The target is a polymerase nucleotidyl transferase domain-containing protein from Alphaproteobacteria, possibly a single domain of it: MKKDAALARLRPFERRLRELGISALYLFGSTARDEAGEASDLDLLFEYDPSRPFSLFDQAGAMLELSDGLGAKMDLVSRRGLRGRVRARVEREMVRVF

The starting binder is a nanobody: QVQLQESGGGLVQAGGSLRLSCTTSGFTFDRDYISWFRQAPGEEREFVGEIDRNSGSTRYADSVKGRFTISRDNAKNTFYLQMNSLKTEDTAVYYCARLYSKYDGGLVKWRLDPWGQGTQVTVSS

Computed backbone of the complex, before any changes:
Amino acid sequence: MKKDAALARLRPFERRLRELGISALYLFGSTARDEAGEASDLDLLFEYDPSRPFSLFDQAGAMLELSDGLGAKMDLVSRRGLRGRVRARVEREMVRVF
Amino acid sequence: QVQLQESGGGLVQAGGSLRLSCTTSGFTFDRDYISWFRQAPGEEREFVGEIDRNSGSTRYADSVKGRFTISRDNAKNTFYLQMNSLKTEDTAVYYCARLYSKYDGGLVKWRLDPWGQGTQVTVSS
């Protein structure tokens, strides 16, 4: 899937994902670099508002919304879990969805 | 590798009870959860509850708290959704799915798969 196609498919989820507590969503990995093959999963990075409760329950809800709506496999990564050189790499290549 | 199969659905009168089963096979020993979802006709699939496979800790959607209970039988590799005080609004296809993390390229990536095929629950008035 091309980067612009992925962004277009992801943007309609903004309202629902914000209702679940997600404050930002980014595309990264091979799709963000326009190097993805047809079988590539989408790599997504998210943030949540730390002033509100956000649990694995909320994350599961967000994953459900994306899985049902896109019909594509995706990997979800919390920005707060990024460390060191991996953080620098991901943040250099990521593209904001919202 | 991991496979899930729901069973135990059927027709039940409002106020009644029903127990669903999610039988698992091919488990790795990663940190994971078994999550229950449901989908009513014409509606989006919604989260019902989940259980940490290792600790047994549970969480529930507000719409089912106090009425539904998730439990496990590790010897049978089976997870249960006990549904009490059923309402017509609980009519749906019920699914179990695995929520897990994997380590890949220095990242902790979360996935929600595989899914079972679903089992129909119908609550009549």

The site includes a largely hydrophobic helical surface (target Leu56, Phe57, Gln59, Ala60, Met63 and Leu64) and strands bearing target Asp43, Asp75, Leu76 and Val77, with Asp41 in a loop. Numbering is sequential along each chain, not by an antibody scheme, and residues are the binder's unless assigned to the target. Every structure and every verdict on binding comes from computation, not measurement. The starting nanobody is the first working design.

The first variant changes two CDR3 residues, Trp110 to Lys and Leu112 to Phe. Trp110 lies against target Leu56, Gln59 and Met63 and shares a backbone hydrogen bond with target Leu76, while Leu112 contacts target Met63 and Leu64. The pair is predicted to impair binding. Phe112 meets target Ala60 and Met63, but Lys110 only grazes the surface, suggesting that lost tryptophan packing is costly.

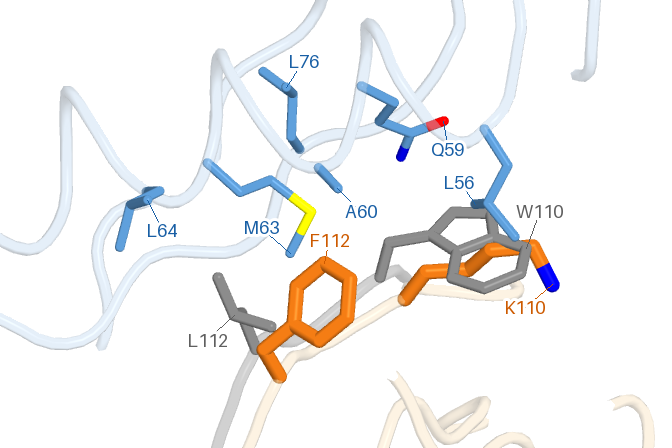
Trp110 to Lys and Leu112 to Phe near target Leu56, Met63 and Leu76, with old side chains gray, new ones orange and target residues blue. These views use one predicted model apiece and draw its polar contacts as dashes; the text counts only contacts that most of the models share.

Tyr33 to Glu, in CDR1, comes with Gly106 to Asn, in CDR3. Tyr33 rests on target Leu56, and Gly106 brushes target Val86. The result is computed to be strongly unfavorable. No reliable bound structure emerges, though a charge beside leucine is a plausible liability.

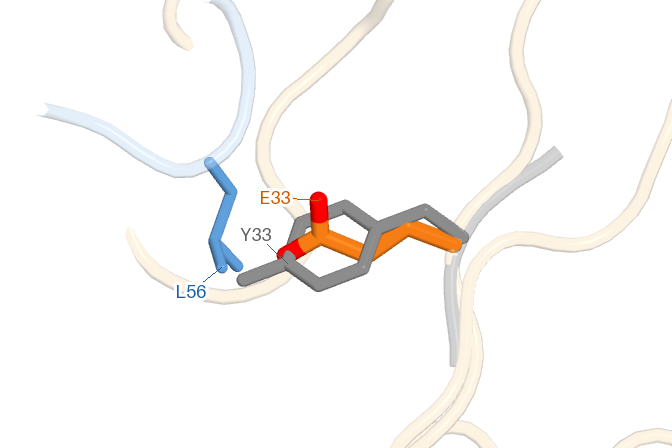
Tyr33 to Glu beside target Leu56.

Gly105 to Leu and Trp110 to Phe alter a CDR3 glycine whose backbone hydrogen-bonds to target Arg89, and the tryptophan spanning target Leu56 and Leu76. This variant is predicted to be severely damaging. Its placement is uncertain, so contacts cannot apportion the blame.

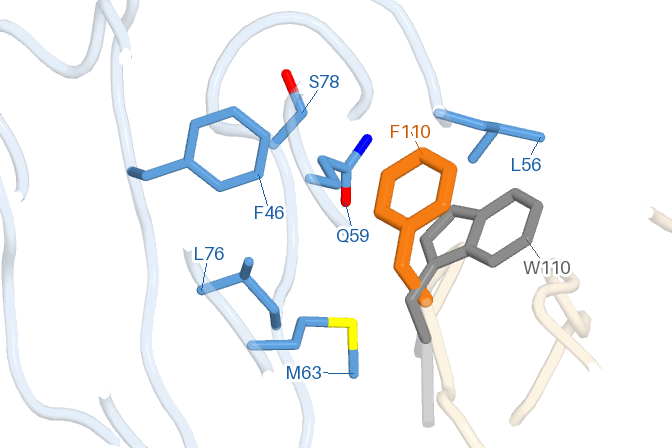
Trp110 to Phe among target Leu56, Gln59, Met63 and Leu76.

Trp110 to Gly and Leu112 to Val change side chains that both contact target Met63. The replacements are predicted to impair binding. The complex cannot be modelled with confidence, but the smaller residues would presumably cover less of the hydrophobic helix.

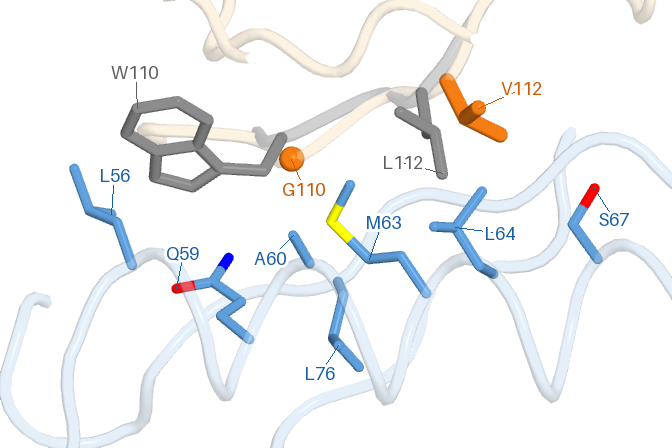
Trp110 to Gly and Leu112 to Val near target Leu56, Met63 and Leu64.

The next variant combines Arg59 to Ser, Arg111 to Gly and Leu112 to Tyr. Arg59, in CDR2, skims target Ser55 and Phe57; Arg111, in CDR3, forms salt bridges with target Asp41 and Asp75; Leu112 covers target Met63 and Leu64. The combination is computed to be highly unfavorable. With no dependable structure, lost charge pairing is only a possible cause.

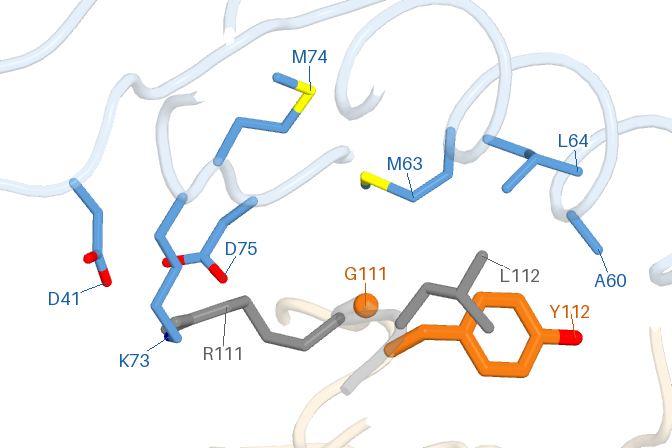
Arg111 to Gly and Leu112 to Tyr near target Asp41, Met63, Leu64 and Asp75.

Glu50 to Gly, Leu107 to Asn and Arg111 to Lys come together. Glu50, in CDR2, lightly touches target Leu56, Phe57 and Ala60; Leu107, in CDR3, sits against target Phe28 and Val86; Arg111 pairs with the target aspartates. The set is predicted to be damaging. The binding geometry is unresolved, but asparagine may suit the nonpolar patch poorly, and lysine may not reproduce arginine's pairing.

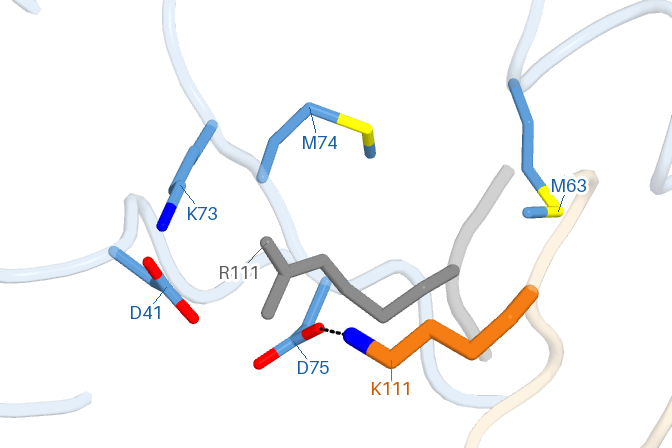
Arg111 to Lys near target Asp41, Lys73 and Asp75.

Leu99 to Tyr and Asp113 to Gly both fall in CDR3. Leu99 contacts target Met63, whereas Asp113 has no persistent partner on the target. This variant is predicted to improve binding greatly and becomes the working design. Tyr99 lies across target Leu56, Ala60 and Met63, hydrogen-bonding to target Gln59 and the backbone of target Leu56. A ring with a polar tip seems well matched here, although an effect of Gly113 on loop shape cannot be excluded.

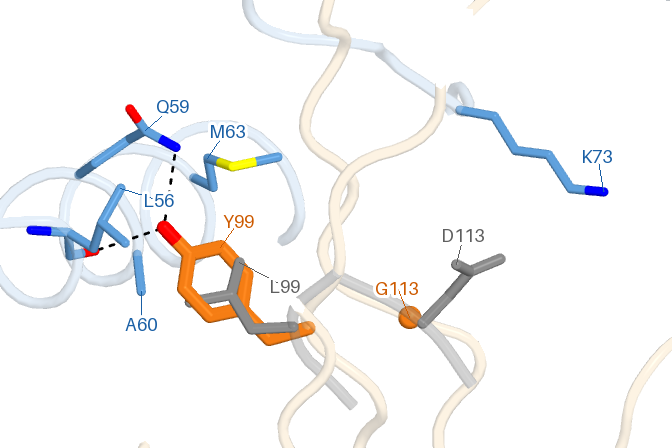
Leu99 to Tyr and Asp113 to Gly with target Leu56, Gln59, Ala60 and Met63.

Glu50 to His is paired with Trp110 to Phe. Glu50 now rests on target Phe57, and Trp110 on target Leu56, Gln59 and Met63. The outcome is computed to be unfavorable. His50 reaches target Leu56 as well as Phe57. Phe110 keeps the backbone bond but loses target Met63, and Tyr99 loses its bond to target Leu56, so the smaller ring may underfill the space.

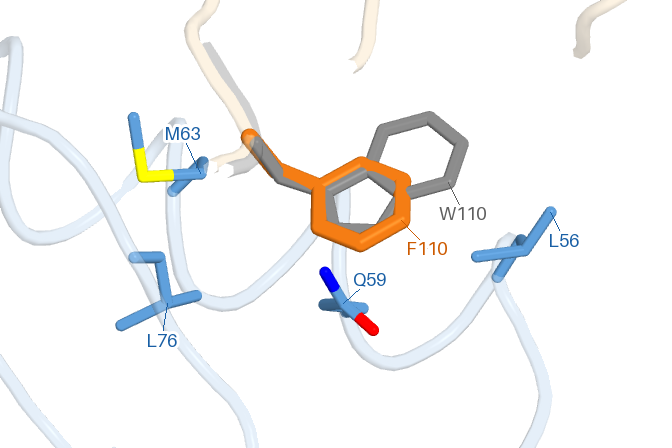
Trp110 to Phe with target Leu56, Gln59, Met63 and Leu76.

Tyr33 to Ile and Leu112 to Tyr replace a residue now only grazing target Leu56 and one contacting target Met63 and Leu64. Predicted to be advantageous, the pair enters the working design. Ile33 engages target Leu56 and Phe57, and Tyr112 adds target Ala60. Arg31 settles against target Leu56, and Asp52 and Ser57 against target Phe57. Broader coverage of the helix probably outweighs losses such as the Tyr99 bond to target Leu56.

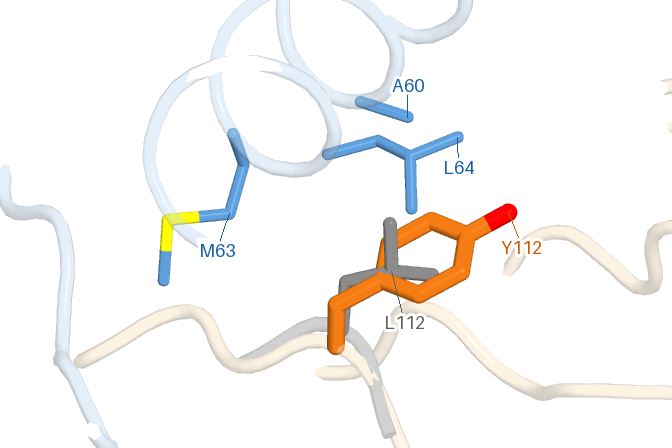
Leu112 to Tyr against target Ala60, Met63 and Leu64.

Ile33 to Phe revisits the contact with target Leu56 and Phe57, alongside Val108 to Pro, where CDR3 skims target Leu76 and Val77. The variant is predicted to impair binding sharply. Phe33 and Asp52 both lose target Phe57, Pro108 remains peripheral, and Arg111 parts from target Asp41. Either the bulky ring or proline's constrained backbone could be responsible.

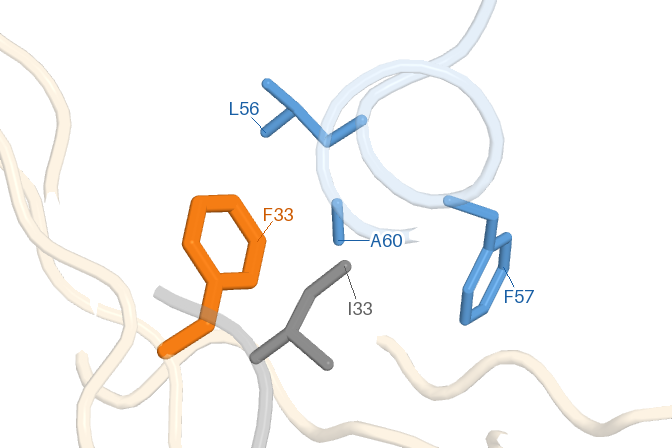
Ile33 to Phe near target Leu56, Phe57 and Ala60.

Arg31 to Lys, in CDR1, and Asp52 to Glu, in CDR2, alter contacts with target Leu56 and Phe57, respectively. They are predicted to be tolerated, with essentially no change, and are not carried forward. Both contacts persist, as might be expected of similar side chains. The Gly105 bond to target Arg89 disappears, suggesting that it matters little.

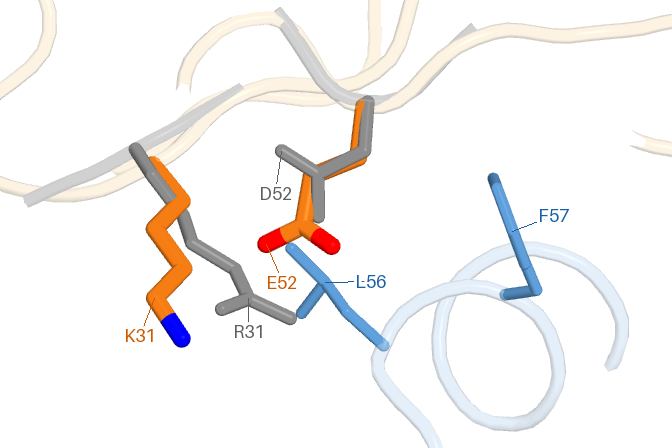
Asp52 to Glu and Arg31 to Lys beside target Leu56 and Phe57.

Arg59 to Phe accompanies Gly106 to Tyr. Arg59 now lies on target Phe57 and hydrogen-bonds to its backbone, while Gly106 brushes target Val86. Together they are computed to be unfavorable. Both new rings pack against those same partners, but phenylalanine cannot supply the hydrogen bond, which may explain the decline.

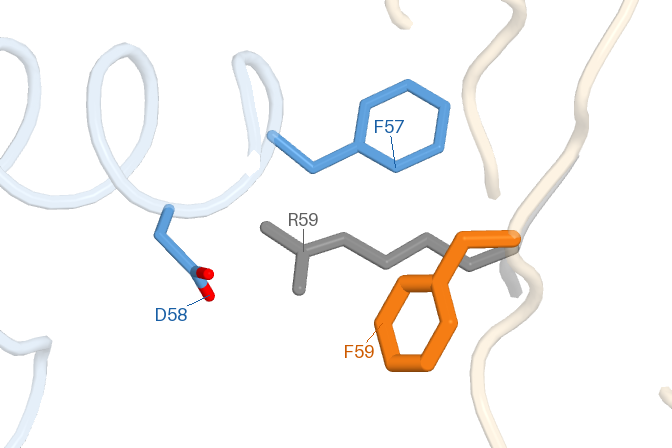
Arg59 to Phe beside target Phe57 and Asp58.

Ile33 to Met and Lys109 to Tyr follow. Ile33 contacts target Leu56 and Phe57; Lys109, in CDR3, runs along target Asp75 and Val77 and forms a salt bridge with target Asp43. The pair is predicted to be very damaging. Both new residues retain the packing, but that salt bridge vanishes, as does the one between Arg111 and target Asp41. Poorer charge complementarity is a likely cause, though Met33 may contribute.

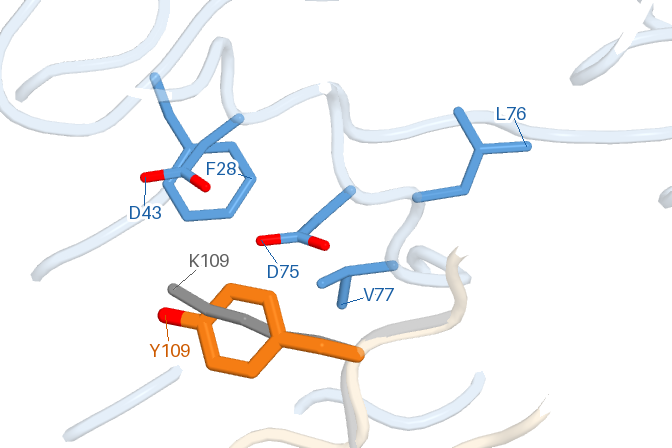
Lys109 to Tyr among target Asp43, Asp75 and Val77.

Gly105 to Trp and Tyr112 to Leu affect the backbone bond to target Arg89 and the ring covering target Ala60, Met63 and Leu64. This variant is predicted to impair binding. Trp105 scarcely reaches target Val86 and Leu112 retains only target Leu64, consistent with a benefit from tyrosine's wider coverage.

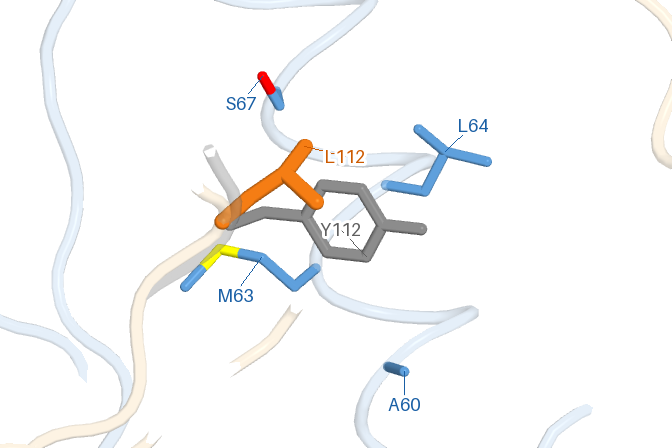
Tyr112 to Leu near target Ala60, Met63 and Leu64.

Arg31 to Val and Arg111 to Leu replace one arginine lying on target Leu56 and another paired with target Asp41 and Asp75. The change is computed to be unfavorable. Val31 makes no lasting contact and Leu111 only glancing ones. The missing salt bridges probably matter, even though Lys109 picks up target Asp75.

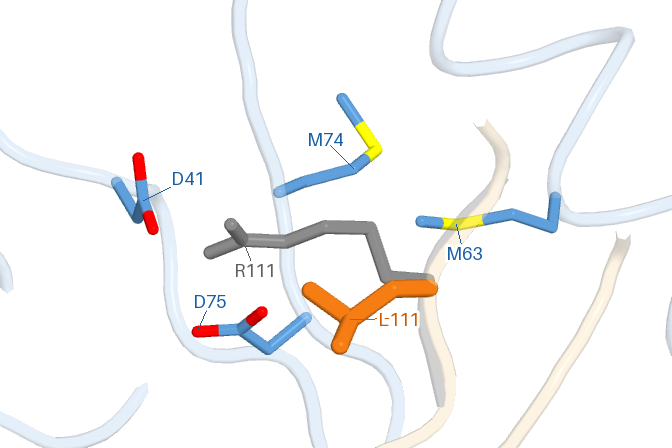
Arg111 to Leu near target Asp41, Met74 and Asp75.

Another variant joins Asp30 to Ile, Asp52 to Glu and Lys102 to Tyr. Asp30, in CDR1, has no stable target contact, Asp52 meets target Phe57, and Lys102, in CDR3, now only brushes target Asp75. The set is computed to be favorable and is adopted into the working design. Ile30 stays off the interface, Glu52 keeps target Phe57, and Tyr102 both packs against target Asp75 and hydrogen-bonds to it. Tyr102 is the likeliest contributor, but no variant isolates it.

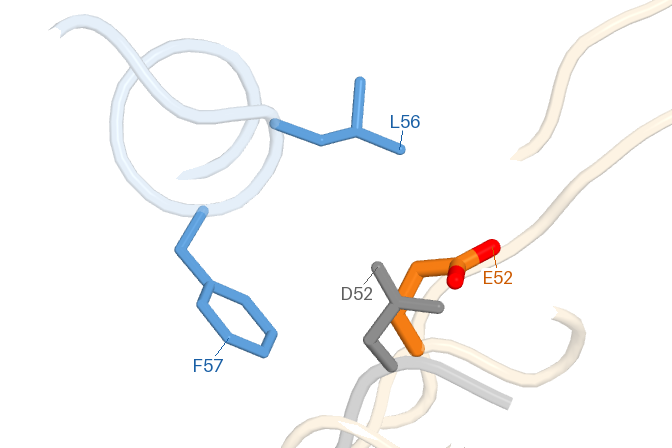
Asp52 to Glu beside target Leu56 and Phe57.

Arg59 to Ile, Tyr99 to Met and Tyr112 to Val all face the helix. Arg59 contacts target Phe57, Tyr99 hydrogen-bonds to target Gln59, and both tyrosines cover target Ala60 and Met63. The replacements are predicted to be damaging. All still pack against the helix, but the bond to target Gln59 is gone and framework Trp115 leaves target Leu64, suggesting that nonpolar contact alone does not substitute for the tyrosines.

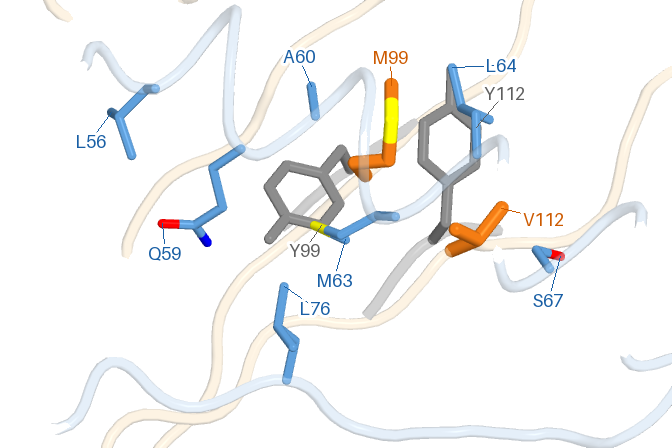
Tyr99 to Met and Tyr112 to Val near target Gln59, Ala60, Met63 and Leu64.

The best design overall carries Ile30, Ile33, Glu52, Tyr99, Tyr102, Tyr112 and Gly113. Its interface is modelled with confidence, and it is predicted to bind far better than the start: QVQLQESGGGLVQAGGSLRLSCTTSGFTFIRDIISWFRQAPGEEREFVGEIERNSGSTRYADSVKGRFTISRDNAKNTFYLQMNSLKTEDTAVYYCARYYSYYDGGLVKWRYGPWGQGTQVTVSS

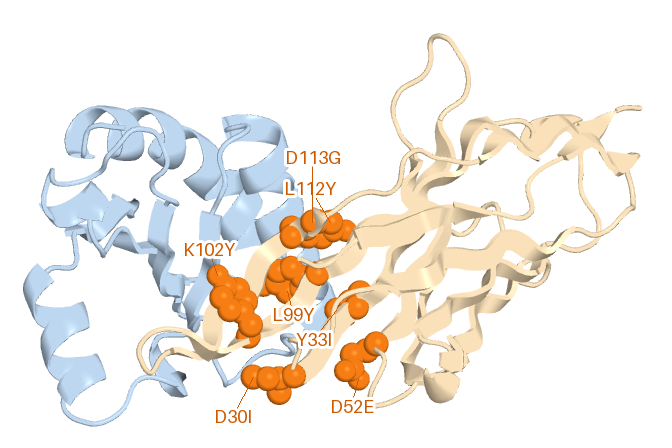
The whole final complex, with the target pale blue, the binder pale orange and side chains that differ from the start as orange spheres.

On the target's helical surface, the predictions favor broad packing with well-placed hydrogen bonds: tyrosines at binder positions 99 and 112, isoleucine at 33 against target Leu56 and Phe57, and arginine retained at 59. They favor tryptophan at 110, linking the helix to the strand at target Leu76, and leucine at 107 against target Phe28 and Val86. At the target's acidic patch they favor Lys109 and Arg111 for salt bridges, with Tyr102 as a hydrogen-bond donor. Positions 31 and 52 appear to accept similar side chains.

The predictions argue against shrinking Trp110, removing the charge at 109 or 111, placing an acid at 33, introducing proline at 108, or enlarging the glycines at 105 and 106. Because every variant combines replacements, each of these preferences is an inference, best supported where several variants agree, as at positions 110 and 111.